How can a small helical protein grip a surface where charged side chains and exposed backbone far outnumber greasy patches? That is the problem posed by this site on CutA1, a divalent ion tolerance protein from Thermodesulfobacteriota. Any polar group that a binder covers gives up water and needs a new partner.

Target sequence: MDVIIFYVTCGSEAEAQKIAKALLEERLIACANLYPAIKSLYWWEGKIQEDHEVVLIMKTRKDLAPKVTTRVKELHSYECPCILTFSVKEGYEPFIDWIKKETGG

Starting minibinder: GELERRVERIIAELAELAAQELFRREQGGETVTRSDMVREVDRLAALNPGYQEIFRNDIALFAQIGARTTRRAHVRLRELIAAQ

Predicted structure:
Amino acid sequence: MDVIIFYVTCGSEAEAQKIAKALLEERLIACANLYPAIKSLYWWEGKIQEDHEVVLIMKTRKDLAPKVTTRVKELHSYECPCILTFSVKEGYEPFIDWIKKETGG
Amino acid sequence: GELERRVERIIAELAELAAQELFRREQGGETVTRSDMVREVDRLAALNPGYQEIFRNDIALFAQIGARTTRRAHVRLRELIAAQ
């Protein structure tokens, strides 16, 4: 499958919006979804930290994944941001075609 | 150039302001998280006319400035905590 989903956590909705808009303008992604309020629980300096974050989901061509990863890292406020990908096994073909079209594929 | 010098000045000013406020919150007993730092920079940026002018014209530059400001504020906050 030629498309991929990015899962990224951000410190704020404003941060997630700025990253998404920059990548859309650069045609590195076809679309983004934001979950504007999640509770995060994670290990930090030997303790479980609680935080409030934003999830940024992005859809794009698989062959763009290295460029998207690099660009998100450049625009992200965290020293080590969560930037993960999920393979798409199958999907609605016209939507997959649309992703390819909007990202220059 | 002149834009780069203005950007560096904005980053330095906002990062110091953010670090000082976050430090006061730490001294008051709050545990300051990574997202708290991002949100404080967002707040200060919304109040800075020079920063707002940049984002109207270049969203990628706007995002980079925010990210750099937050990272610098984090480093500065660690320094303030270590010095007490």

All structures and outcomes here come from computer prediction, and none from an experiment. Each mutant is made from the current lead, initially the starting minibinder, and compared with it.

## Serine 35 to asparagine

What does p.Ser35Asn do in the binder's second helix? Predicted affinity falls sharply. Serine nestles against target Gly11 and hydrogen-bonds to Asp51 and the backbone of His52. The mutant cannot be placed reliably on the target, so a poor fit for the longer amide is only an inference.

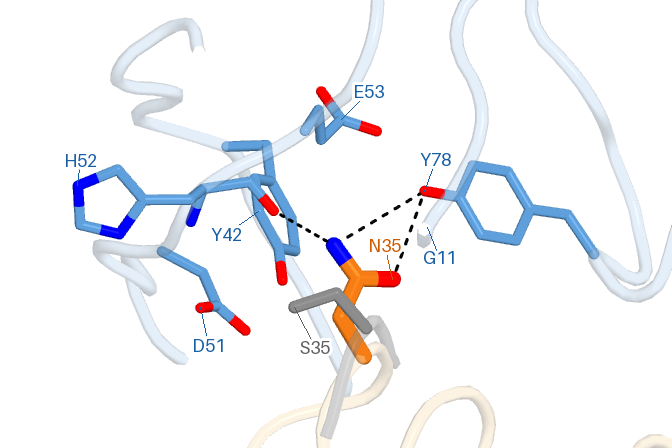
Close-up of p.Ser35Asn, with the old side chain gray, the new one orange, and target residues including Gly11, Asp51 and His52 blue. Only one of the repeated predictions is pictured each time, with dashes for its possible hydrogen bonds; the text goes by what most predictions agree on, which may be fewer bonds.

## Alanine 63 to serine

How does a hydroxyl fare in helix 4, with p.Ala63Ser? The mutant ranks lower. Both side chains rest on target Leu75, whose hydrocarbon probably suits alanine better. A new salt bridge between binder Asp42 and target Lys18 does not compensate.

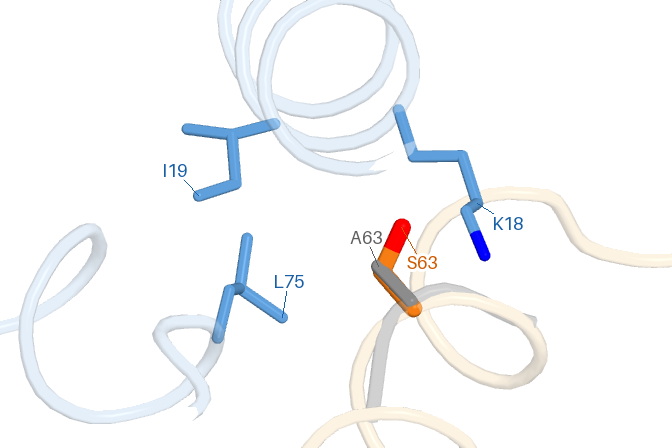
The p.Ala63Ser substitution beside target Lys18, Ile19 and Leu75.

## Positions 39 and 60

What follows from p.Arg39Asn + p.Ala60Leu? Computed binding goes far down. In the current lead, Arg39 in helix 2 hydrogen-bonds to the target backbone at Gly11 and His52, while Ala60 in helix 4 only grazes the target. The mutant has no dependable bound structure, and neither substitution can be blamed alone.

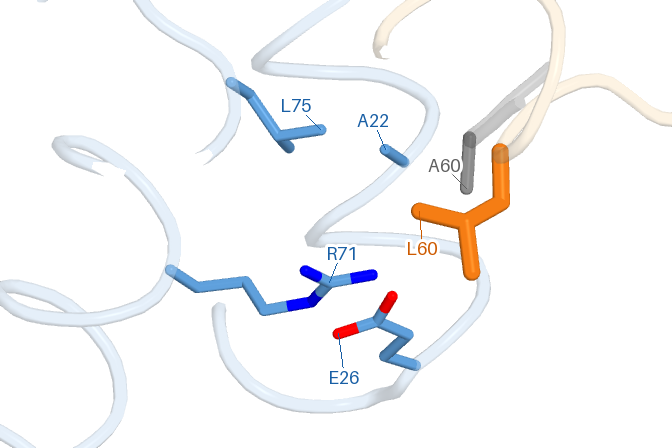
The p.Ala60Leu substitution among target Ala22, Glu26, Arg71 and Leu75.

## Arginine 39 to histidine

And p.Arg39His on its own? Predicted affinity is about the same, and the current lead stays. Histidine gives up arginine's backbone hydrogen bonds and leans on target Ser12. Nearby, binder Ser35 trades a bond to target Asp51 for one to the Gly11 backbone, so gains and losses may balance.

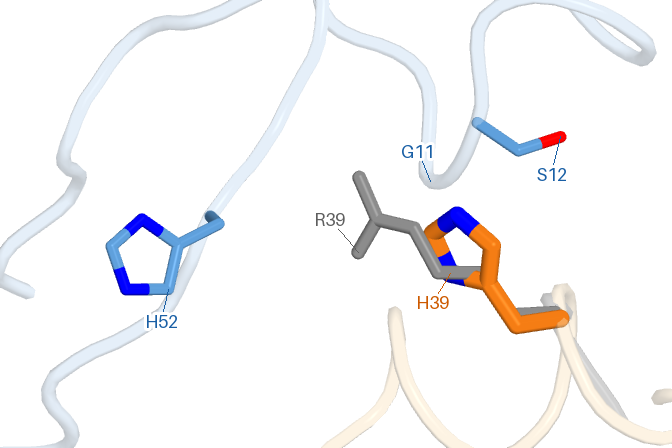
The p.Arg39His substitution near target Gly11, Ser12 and His52.

## Valine 38 to threonine

What if p.Val38Thr swaps a methyl for a hydroxyl in helix 2? Predicted affinity rises, and this mutant becomes the current lead. Threonine keeps valine's contacts with target Gly11 and Glu15, loses Tyr78, and hydrogen-bonds to Ser77. Binder Arg34 also gains a bond to the target's Cys80 backbone. Threonine seems to supply a polar partner while preserving the branched shape.

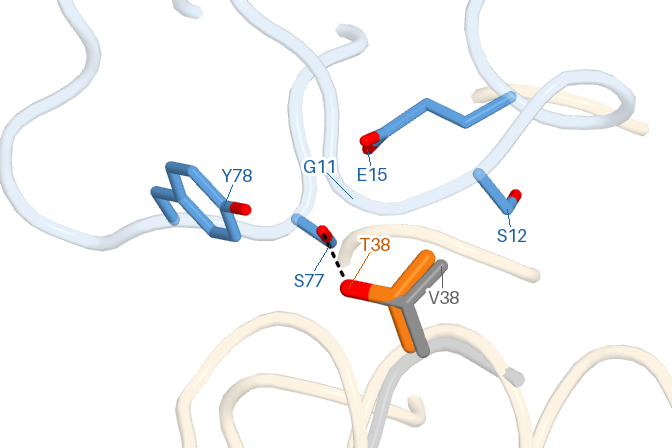
The p.Val38Thr substitution with target Gly11, Glu15, Ser77 and Tyr78.

## Alanine 67 to proline

How does helix 4 respond to p.Ala67Pro? The predicted effect is strongly negative. Proline still touches target Leu75 and His76, but binder Ile59 loses target Lys21 and Ala22, and binder Phe62 loses target Lys18. Lacking a backbone amide hydrogen, proline probably distorts the helix that carries them.

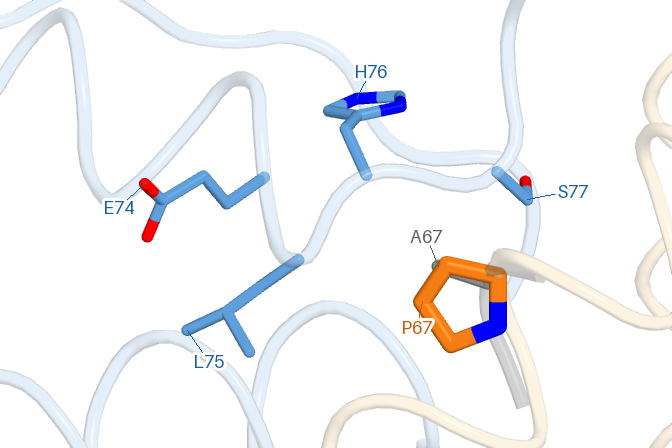
The p.Ala67Pro substitution next to target Leu75 and His76.

## Valine 32 to isoleucine

Does p.Val32Ile, in the loop before helix 2, make a difference? Computed binding goes up, and the substitution is carried forward. Neither side chain touches the target consistently. Elsewhere, binder Arg39 meets target Ser12 and binder Ile59 meets target Lys18, which suggests an indirect effect that the contacts do not explain.

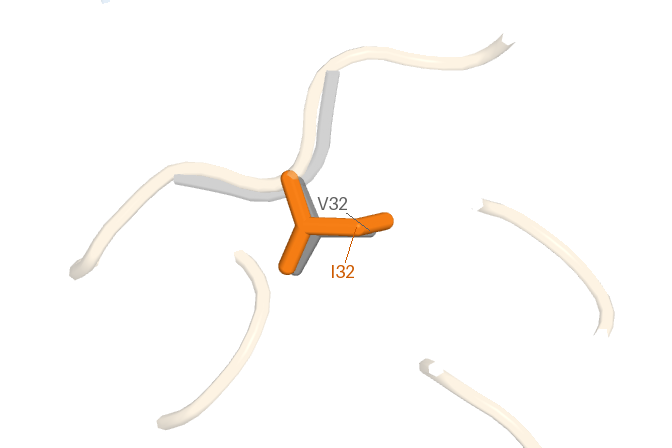
The p.Val32Ile substitution, with no target residue near enough to draw.

## Threonine 33 to glutamate

What about the next loop position, with p.Thr33Glu? Predicted affinity is lower. Threonine hydrogen-bonds to target Asp51. Glutamate lies against Gln49 and Asp51 but forfeits that bond and brings two negative charges together, a likely source of repulsion.

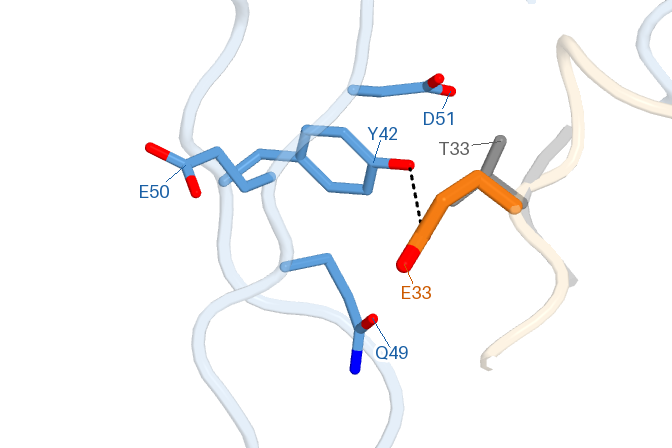
The p.Thr33Glu substitution beside target Gln49 and Asp51.

## Arginine 71 to tyrosine

How does p.Arg71Tyr play out in helix 4? Computed binding goes down. The binder's arginine hydrogen-bonds to the target backbone at Lys73 and His76, whereas tyrosine rests against Glu79. Those bonds appear to be worth more than relief from the nearby positive charge of target Lys73.

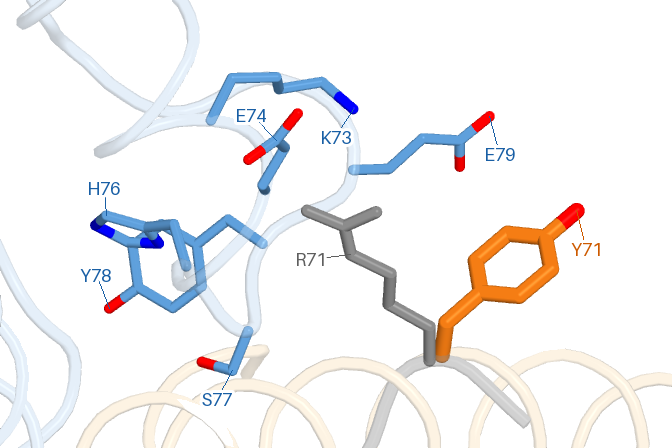
The p.Arg71Tyr substitution with target Lys73, His76 and Glu79.

## Alanine 60 to threonine

What does p.Ala60Thr bring to the same helix? Its predicted effect is negative. Alanine hardly reaches the target, while threonine hydrogen-bonds to target Glu26; binder Arg39 meanwhile loses target Ser12. The contacts give no clear reason, though an added hydrogen bond may not repay the cost of displacing water.

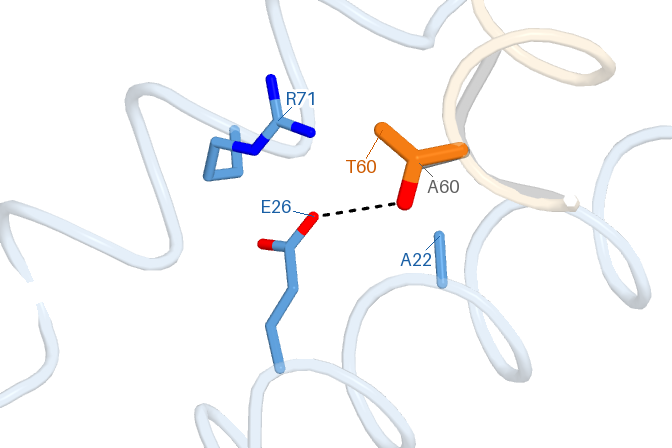
The p.Ala60Thr substitution near target Ala22, Glu26 and Arg71.

## Arginine 34 to methionine

What happens when p.Arg34Met removes a charge from helix 2? Predicted affinity falls. Methionine keeps the contact with target Tyr78 but cannot donate arginine's hydrogen bond to the Cys80 backbone. The polar tip seems to matter, even though a salt bridge appears between binder Arg78 and target Glu45.

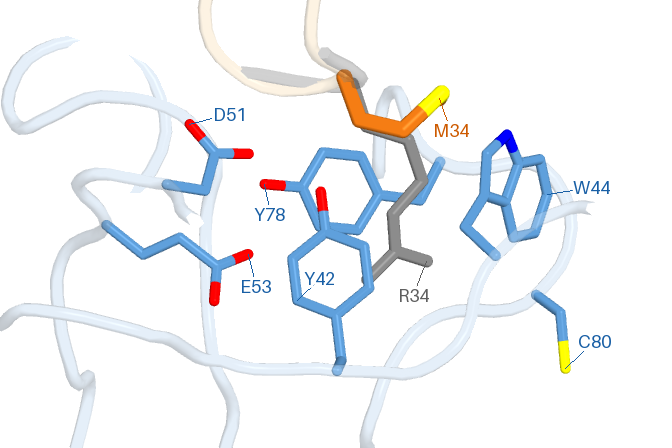
The p.Arg34Met substitution among target Trp44, Glu53, Tyr78 and Cys80.

## Positions 55 and 62

What comes of removing two aromatic rings through p.Phe55Glu + p.Phe62Ala? The mutant ranks far higher and becomes the current lead. In helix 3, Phe55 has no lasting target contact, but Glu55 forms a salt bridge with target Lys18. In helix 4, Phe62 lies against that lysine, which Ala62 only brushes. The lysine may prefer a carboxylate to a ring, but neither substitution is tested alone.

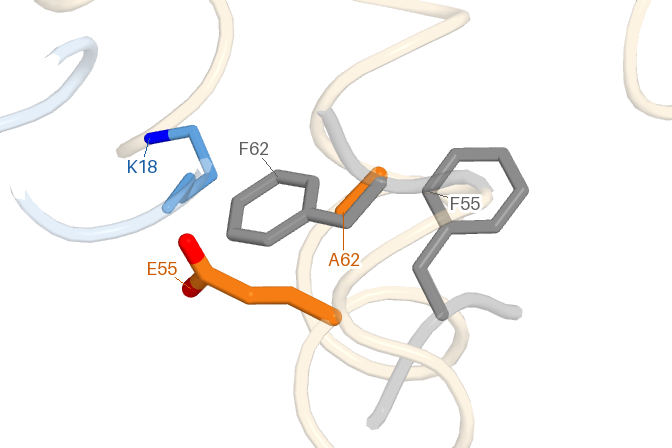
The p.Phe55Glu + p.Phe62Ala substitutions around target Lys18.

## Tyrosine 51 to asparagine

What of another ring in helix 3, with p.Tyr51Asn? Computed binding is essentially unchanged, so the current lead keeps tyrosine. That ring skims target Lys18, and asparagine makes no steady contact. The lysine loses its bridge to binder Glu55 and settles against binder Ala62, a caution against crediting the previous gain to the bridge alone.

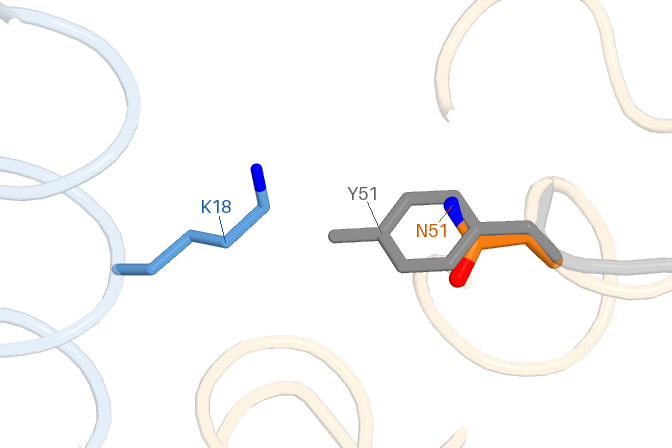
The p.Tyr51Asn substitution with target Lys18.

## Serine 35 to methionine

How does a flexible, nonpolar side chain do in helix 2, with p.Ser35Met? This mutant ranks lower. Methionine spreads over target Gly11, Tyr42, Asp51 and Glu53, but the hydrogen bonds to Asp51 and His52 disappear. Binder Arg39 exchanges its bond to target Gly11 for a salt bridge with Asp51. Broader contact apparently cannot replace serine's polar fit.

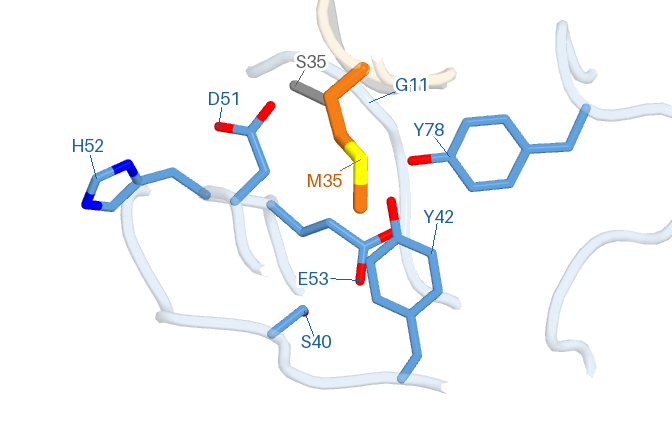
The p.Ser35Met substitution among target Gly11, Tyr42, Asp51 and Glu53.

## Aspartate 42 to lysine

What does the charge reversal p.Asp42Lys do in helix 2? Predicted affinity is much lower. Aspartate accepts a hydrogen bond from target Ser12, which lysine's charged amine cannot do. Repulsion from target Lys18 is also plausible, but the mutant yields no trustworthy complex in which to check.

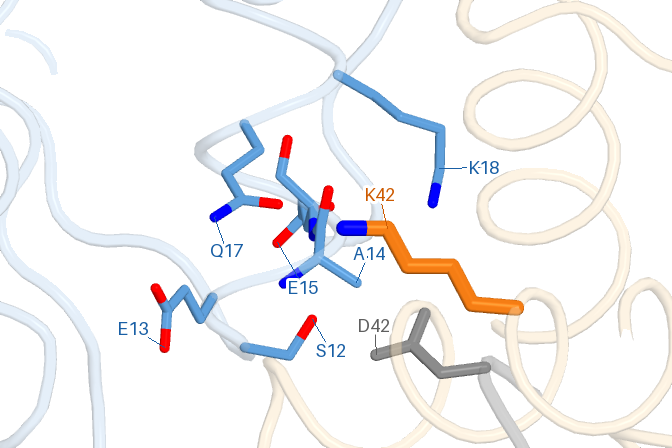
The p.Asp42Lys mutant laid onto the earlier design's pose, near target Ser12, Glu15 and Lys18.

## Positions 35 and 38

Where does p.Ser35Trp + p.Thr38Asn land? It ranks far lower. Tryptophan touches target Gly11, His52, Glu53 and Val54, keeping its backbone bond to Asp51 but losing serine's bond to His52. Asparagine retains only target Gly11, without threonine's bond to Ser77. Either change, or both, could unsettle helix 2.

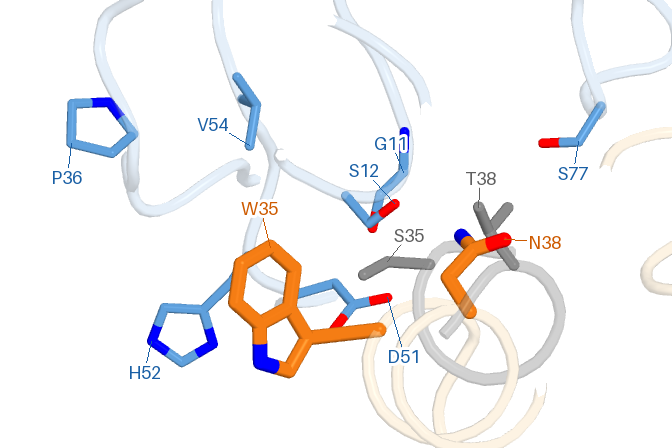
The p.Ser35Trp + p.Thr38Asn substitutions with target Gly11, Asp51, His52, Val54 and Ser77.

## What the predictions favor

The best design of the series carries p.Val32Ile + p.Val38Thr + p.Phe55Glu + p.Phe62Ala. It ranks far higher than the start, and its interface is predicted with confidence.

Its sequence: GELERRVERIIAELAELAAQELFRREQGGETITRSDMTREVDRLAALNPGYQEIERNDIALAAQIGARTTRRAHVRLRELIAAQ

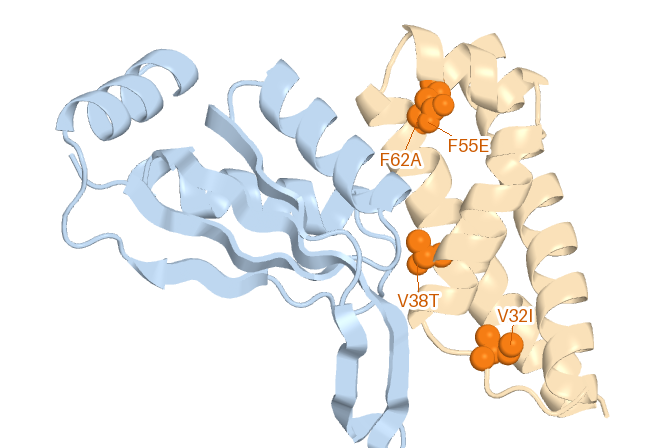
The whole final complex, with the target pale blue, the binder pale orange, and side chains that differ from the start as orange spheres.

Along binder helix 2 and the preceding loop, the predictions favor closely fitted polar groups: Thr33 and a small Ser35 for target Asp51, Arg34 for target Glu53 and the Cys80 backbone, Thr38 for target Ser77, and Asp42 for target Ser12. Binder position 39 accepts arginine or histidine, and position 32 favors isoleucine over valine.

On helix 4, they favor alanine at 60, alanines at 63 and 67 against target Leu75, and Arg71 reaching the target backbone. Binder Ile59, never varied, covers target Lys18, Lys21 and Ala22. Near that Lys18, binder Glu55 and Ala62 are favored as a pair.

The changes to avoid, by these predictions, are larger side chains at binder position 35, an acid at 33, a positive charge at 42, hydroxyls at 60 or 63, proline at 67, and loss of the arginines at 34 and 71.